User: An aspartate sits in a loop of this site, offering a negative charge among several prolines. The target is a lactoylglutathione lyase-like lyase from Verrucomicrobiota.

Target sequence: MSHHPSLSGGFHHVALRLDNWDAAVAFYRDVLGFSIHVAWSRPDGLRCALLDIGGNCRLEIFEDPAARPIPASEATGPLLHMALHAADVDVAIERVRAAGYPVTRGPEDVTIKTTNGLGPVSVRLAFFSGPAGEVWELFKSDCA

Starting minibinder: SRSAELLEQHYDEAQEIARKFNSGEYSAEEAADEILKLAKEYIEKDPENEPAYKIQANHQFRKAIAKLPRKEYLSAKKSFEAALQ

Computed backbone of the complex, before any changes:
């Protein structure tokens, strides 16, 4: 009951378009520690990559000079953020801030009051805005 | 730290310029000029963090103008990036 053979691995990747490829790749690699797993080009020379982000997950990125970041004024659509496991949220979010990307919440402790019998869940978290305006969460919890 | 405080202040002030653009008080050119001026002021106060101020400025401006028609967005972004260098 815990497996469905046709779906076996969870998330493989999330994909983004980037209008600022060099700056974005520098951030993802040097600040967040992602690594280029697969790299290729379109026939027009625009760059593409799958970045290894840990846990057998990837971030897929496509260079597109006409792409736009998520606007500052956009509150939300139904897709809110992506979250990364962080061994030390405080260290990681400080590296993000020092690189010049906005820290929009935290670092802070949150307690989730559960309704499914698990009991309270402690979380250390922070949020920041990435090179495409996408929202990232840094997330550490022993129980979640 | 002093550097962390300056980065936060710079971001907050740039966000206010973006709000003036979004409300129609500033044109995209006026917002670009104000954000560039702001980045220059902070770089003069805190030159060791110049790369971070440039990233903040570019990040805030691109997000502020992201809803412009495509050709206007590309033109403004290109001009801003050139001026930021």
């Amino acid at each position: 009951m815990s497996h469905h053979p046709s779906l076996s691995g969870g998330f493989h990747h999330v994909a983004l378009r980037l209008d600022n490829w060099d700056a974005a790749v520098a951030f993802y690699r040097d600040v967040l520690g992602f690594s280029i797993h697969v790299a290729w080009s379109r026939p027009d020379g625009l760059r593409c990559a799958l970045l290894d982000i840990g846990g057998n997950c990837r971030l897929e990125i496509f260079e597109d000079p006409a792409a736009r970041p998520i606007p500052a004024s956009e509150a939300t659509g139904p897709l809110l953020h992506m979250a990364l496991h962080a061994a030390d949220v405080d260290v990681a979010i400080e590296r993000v801030r020092a690189a010049g990307y906005p820290v929009t919440r935290g670092p802070e402790d949150v307690t989730i009051k559960t309704t499914n019998g698990l009991g309270p869940v402690s979380v250390r978290l922070a949020f920041f805005s990435g090179p495409a305006g996408e929202v990232w969460e840094l997330f550490k919890s022993d129980c979640a | 730290s002093r550097s962390a405080e300056l980065l936060e202040q710079h971001y907050d002030e740039a966000q206010e310029i973006a709000r003036k653009f979004n409300s129609g008080e500033y044109s995209a050119e006026e917002a670009a000029d104000e954000i560039l001026k702001l980045a220059k002021e902070y770089i003069e106060k805190d030159p060791e963090n110049e790369p971070a101020y440039k990233i903040q400025a570019n990040h805030q401006f691109r997000k502020a103008i992201a809803k412009l028609p495509r050709k206007e967005y590309l033109s403004a972004k290109k001009s801003f990036e050139a001026a930021l260098q």

How do they meet?

Expert: The binder's third helix lies across target G100, Y101 and P102, and reaches that aspartate, D19. The following loop and fourth helix meet the target loop around R68 and P69. All structures and outcomes here are computed predictions, untested by experiment.

User: Binder H59, in the third helix, rests against target Y101, P102 and S129 and hydrogen-bonds to S129. What does H59Y do?

Expert: The modelled interface deteriorates sharply. The mutant cannot be placed reliably, perhaps because tyrosine is too bulky for this spot.

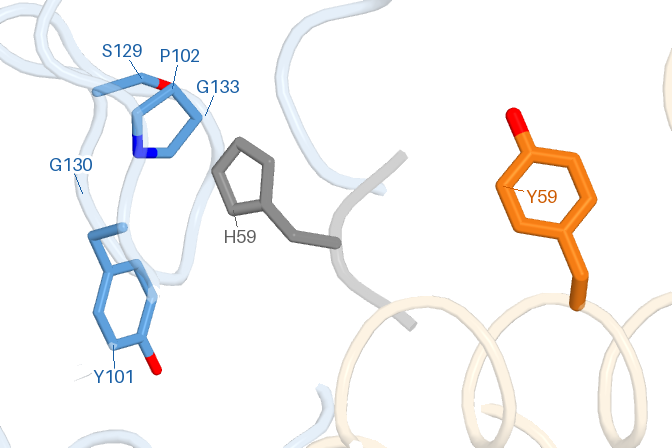
H59Y laid onto the earlier pose near target Y101, P102 and S129, with the old side chain gray, the new one orange and target residues blue. In every panel, a dashed line is a polar contact in that particular model; some don't hold up in repeat predictions, and the text doesn't count them.

User: On the same helix, R62 forms a salt bridge with target D19, touches target P69 and hydrogen-bonds to the target's P131 backbone. What about R62P?

Expert: That is a large predicted loss, with no dependable binding pose. Proline cannot make the salt bridge and probably disturbs the helix too.

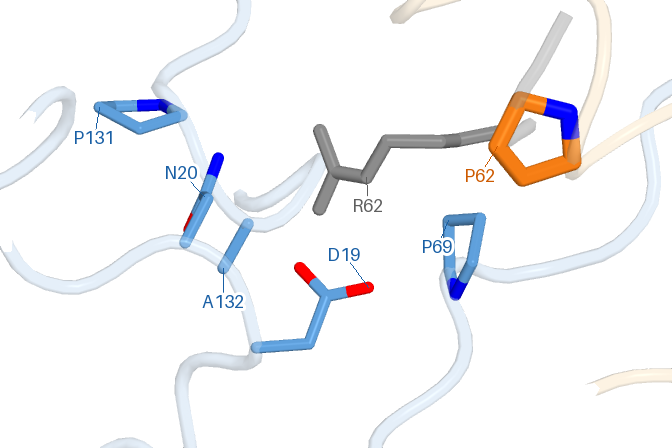
R62P beside target D19, P69 and P131.

User: Binder K63 touches target P69, P71, A72 and G133, with hydrogen bonds to target S129 and, backbone to backbone, A72. How does K63M fare?

Expert: The modelled interface improves greatly, and this mutant becomes the incumbent, the design that subsequent mutations build on. M63 lies against target P69 and G133. Among other shifts, binder R70 gains a salt bridge with target D64. The likely benefit is removing a charge from largely nonpolar surroundings.

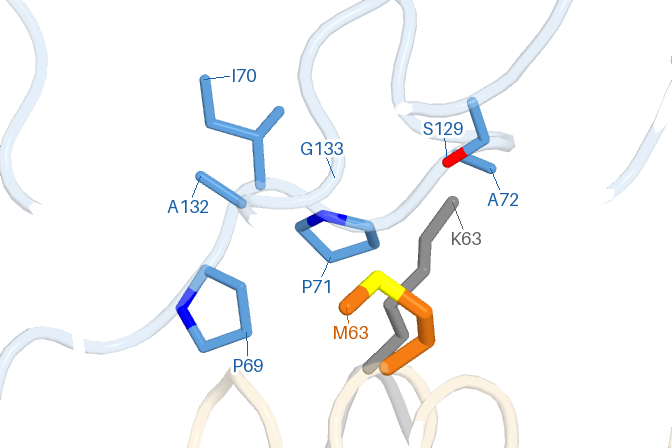
K63M among target P69, P71, A72 and G133.

User: In the binder's loop, L68 hydrogen-bonds through its backbone to target R68. And L68V?

Expert: The prediction is essentially unchanged, so leucine stays. Valine keeps the bond, which needs no particular side chain.

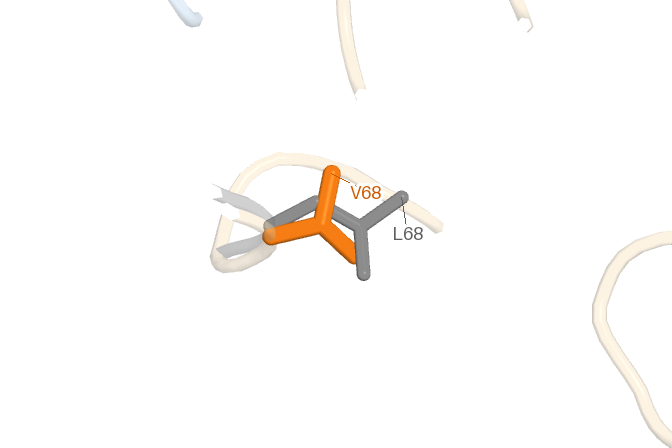
L68V, with no target residue near enough to draw.

User: Binder R62 still holds target D19 and the P131 backbone. What happens with R62A?

Expert: A large predicted loss follows, and again no trustworthy pose emerges. Alanine suits helices, so the arginine's own interactions appear to be what matters.

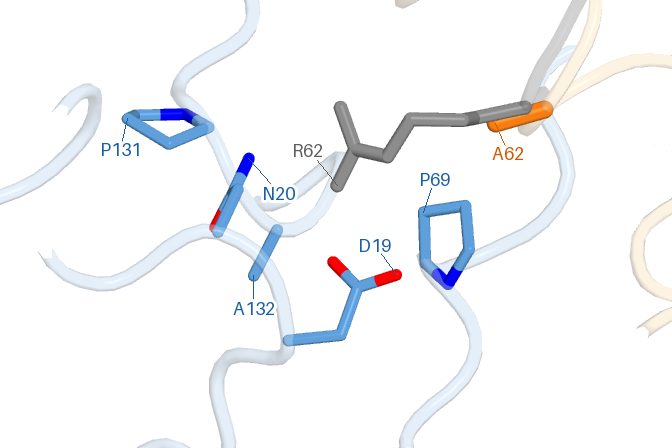
R62A beside target D19 and P131.

User: What if binder M63, against target P69 and G133, is changed by M63Q?

Expert: The modelled interface holds level, and methionine stays. Glutamine touches target A72 and hydrogen-bonds to the target's I70 backbone. A polar residue doing as well suggests that being uncharged matters more here than being hydrophobic.

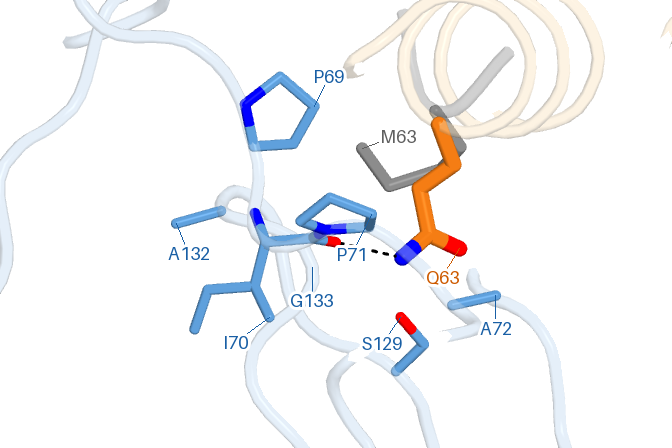
M63Q near target P69, I70 and A72.

User: Q60, in the binder's third helix, has no consistent contact with the target. What comes of Q60M?

Expert: It brings a predicted gain, and the incumbent now carries K63M and Q60M. Methionine only grazes target P102, but binder L7 now meets target R97, and binder Q56 gains a backbone hydrogen bond with target G100. The effect may be indirect, through how the helix settles.

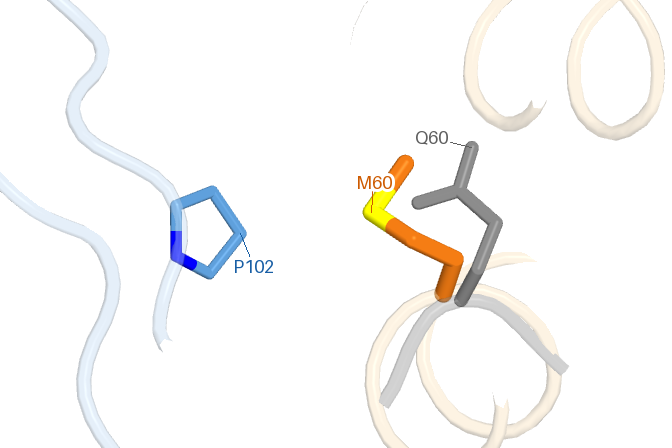
Q60M beside target P102.

User: The binder's loop residue A66 sits against target P69 and P71. How does A66M compare?

Expert: The modelled interface deteriorates badly. Methionine keeps both proline contacts and its backbone bonds to target R68, but the binder's L7 contact and Q56 backbone bond disappear, and binder H59 leaves target Y101. The added bulk may lever the binder out of position.

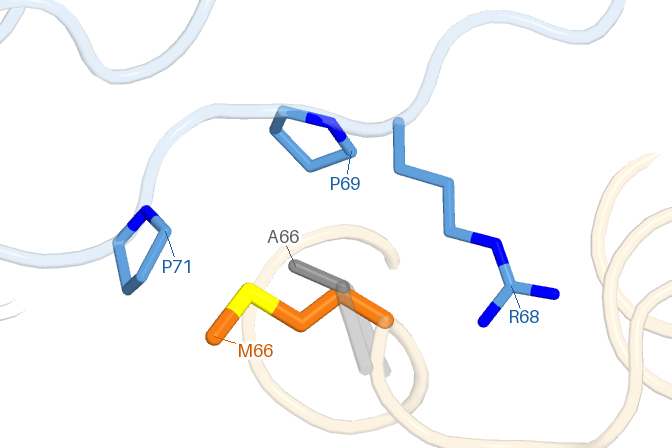
A66M against target R68, P69 and P71.

User: R70, in the binder's fourth helix, pairs with target D64 and touches target A66. What does R70M give?

Expert: A predicted loss. Methionine rests on target R68 instead, and binder K77 loses its bond to the target's D19 backbone. The missing salt bridge to D64 is a likely cause.

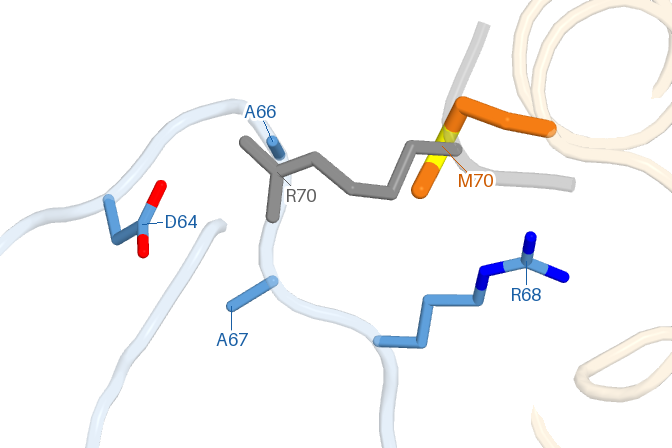
R70M near target D64, A66 and R68.

User: With Q60M present, binder M63 still touches target P69 and G133. How does M63Q do in this setting?

Expert: There is no appreciable predicted change, and the incumbent stands. Glutamine bonds to the target's I70 backbone and touches its P71 and A72, possibly offsetting hydrogen bonds lost at target D19.

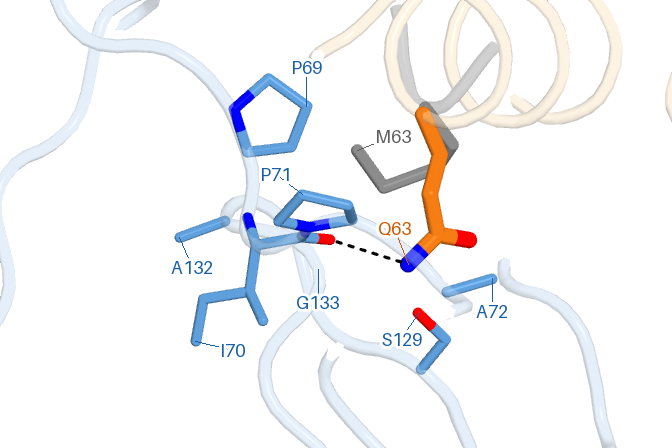
M63Q near target I70, P71 and A72.

User: Back at binder R70, with its salt bridge to target D64 and contact with target A66, what about R70K?

Expert: The modelled interface deteriorates. Lysine keeps the contact with target A66 but not the bridge. Positive charge alone seems insufficient; arginine's reach and forked tip probably suit D64 better.

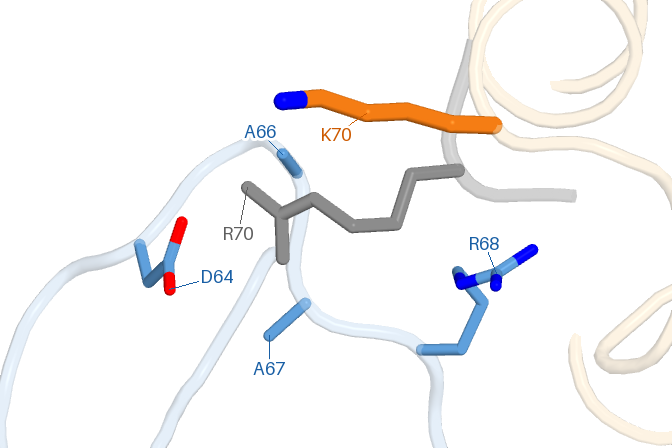
R70K near target D64 and A66.

User: I55, in the binder's third helix, lies on target G100 and Y101. What is the effect of I55T?

Expert: The mutant is predicted to be on a par with the incumbent, which keeps isoleucine. Threonine touches the same pair, so a smaller branched side chain apparently suffices.

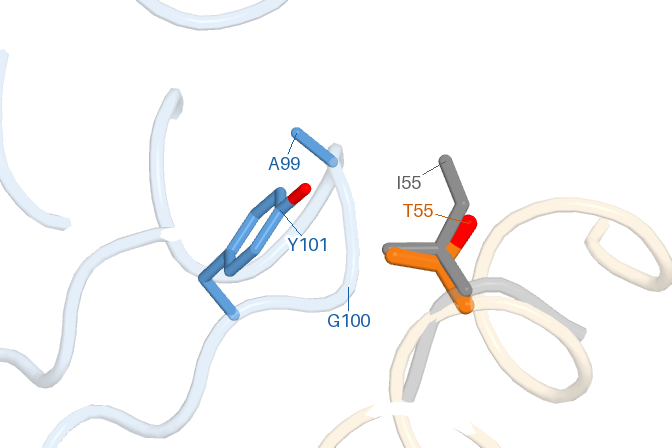
I55T beside target G100 and Y101.

User: Binder H59 contacts target Y101 and P102 and bonds to target S129. How about H59T?

Expert: Here the result is a predicted loss. Threonine merely brushes target Y101, and the binder's L7 contact and Q56 backbone bond go. It is probably too short to fill the space.

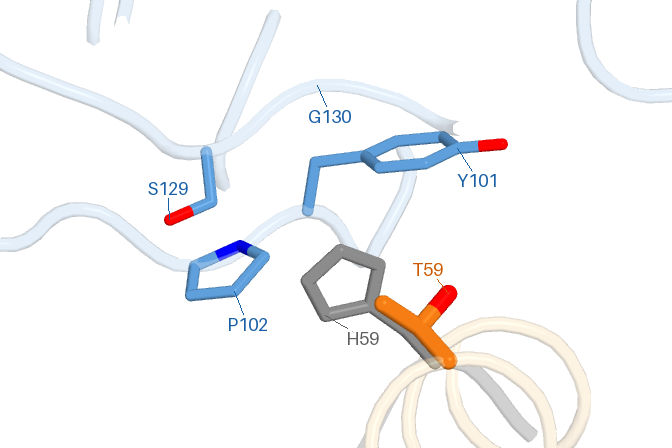
H59T among target Y101, P102 and S129.

User: The binder's own P69, in its loop, makes only glancing contact with target R68. What does P69E do?

Expert: The modelled interface deteriorates steeply. Glutamate also just skims target R68. Farther away, binder Y11 replaces L7 against target R97, and the binder's Q56 backbone bond is lost. The local contacts do not explain so large an effect.

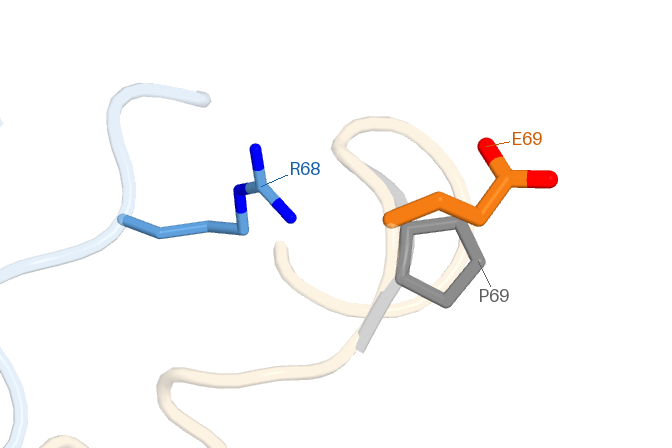
P69E beside target R68.

User: And P69D, at that same proline on the fringe of target R68?

Expert: The prediction hardly moves, and proline is retained. Aspartate scarcely reaches the arginine, and the binder's Q56 backbone bond is lost here too. Neither negative charge nor removal of proline therefore seems enough to explain the glutamate result.

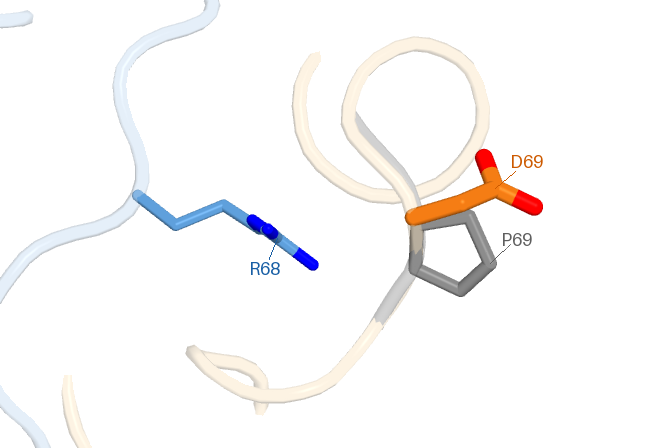
P69D beside target R68.

User: What if H59L replaces the binder histidine that sits against target Y101, P102 and S129?

Expert: The modelled interface is about as good as before, and histidine stays. Leucine covers target Y101 and P102 without the S129 hydrogen bond. Taken with tyrosine and threonine, this suggests that a medium-sized side chain that fits matters more than that bond.

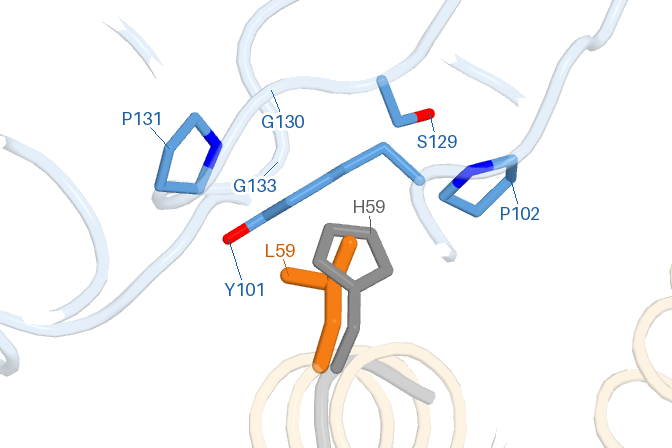
H59L among target Y101, P102 and S129.

User: L74, in the binder's fourth helix, leans on target P65 and A66. How does L74Q turn out?

Expert: It gives neither a predicted gain nor a loss, so leucine remains. Glutamine hydrogen-bonds to the target's P65 backbone, plausibly an even trade for the lost packing.

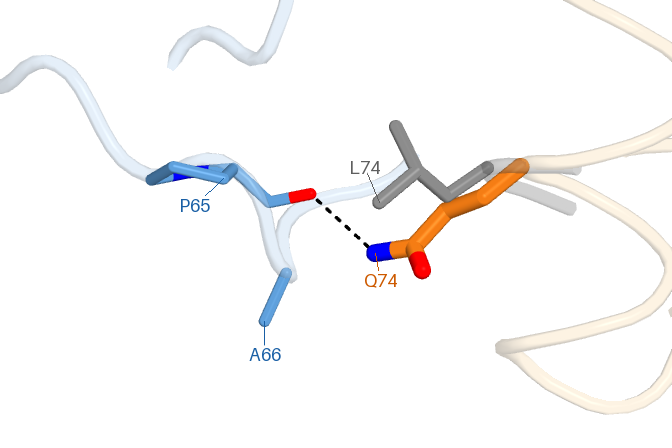
L74Q beside target P65 and A66.

User: Which design ranks best overall?

Expert: The incumbent with K63M and Q60M, a large predicted gain over the start, with a confidently modelled interface.

Its sequence: SRSAELLEQHYDEAQEIARKFNSGEYSAEEAADEILKLAKEYIEKDPENEPAYKIQANHMFRMAIAKLPRKEYLSAKKSFEAALQ

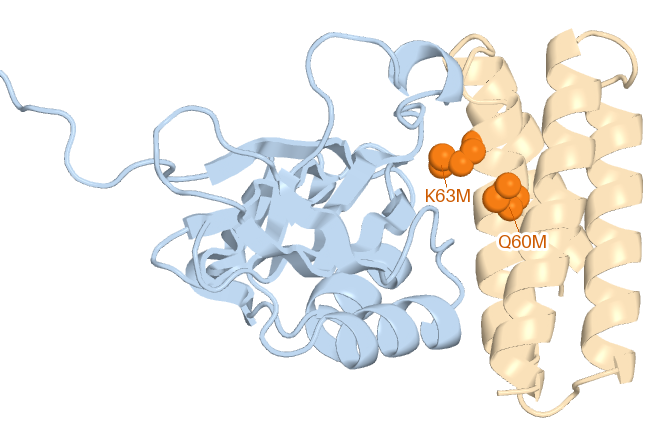
The whole complex, with the target pale blue, the binder pale orange and the Q60M and K63M side chains as orange spheres.

User: What does this target want from a binder?

Expert: The predictions favor arginines at binder positions 62 and 70, paired with target D19 and D64. They also favor histidine or leucine at binder 59, against target Y101 and P102, and an uncharged methionine or glutamine at binder 63, beside the target's proline-rich loop. Methionine is preferred to glutamine at binder 60, and small alanine to methionine at 66. Binder positions 55, 68 and 74 tolerate the substitutions tried.

On the binder, the predictions argue against replacing either arginine, even with lysine at 70. They also disfavor tyrosine or threonine at 59, lysine at 63 and, for unclear reasons, glutamate at 69.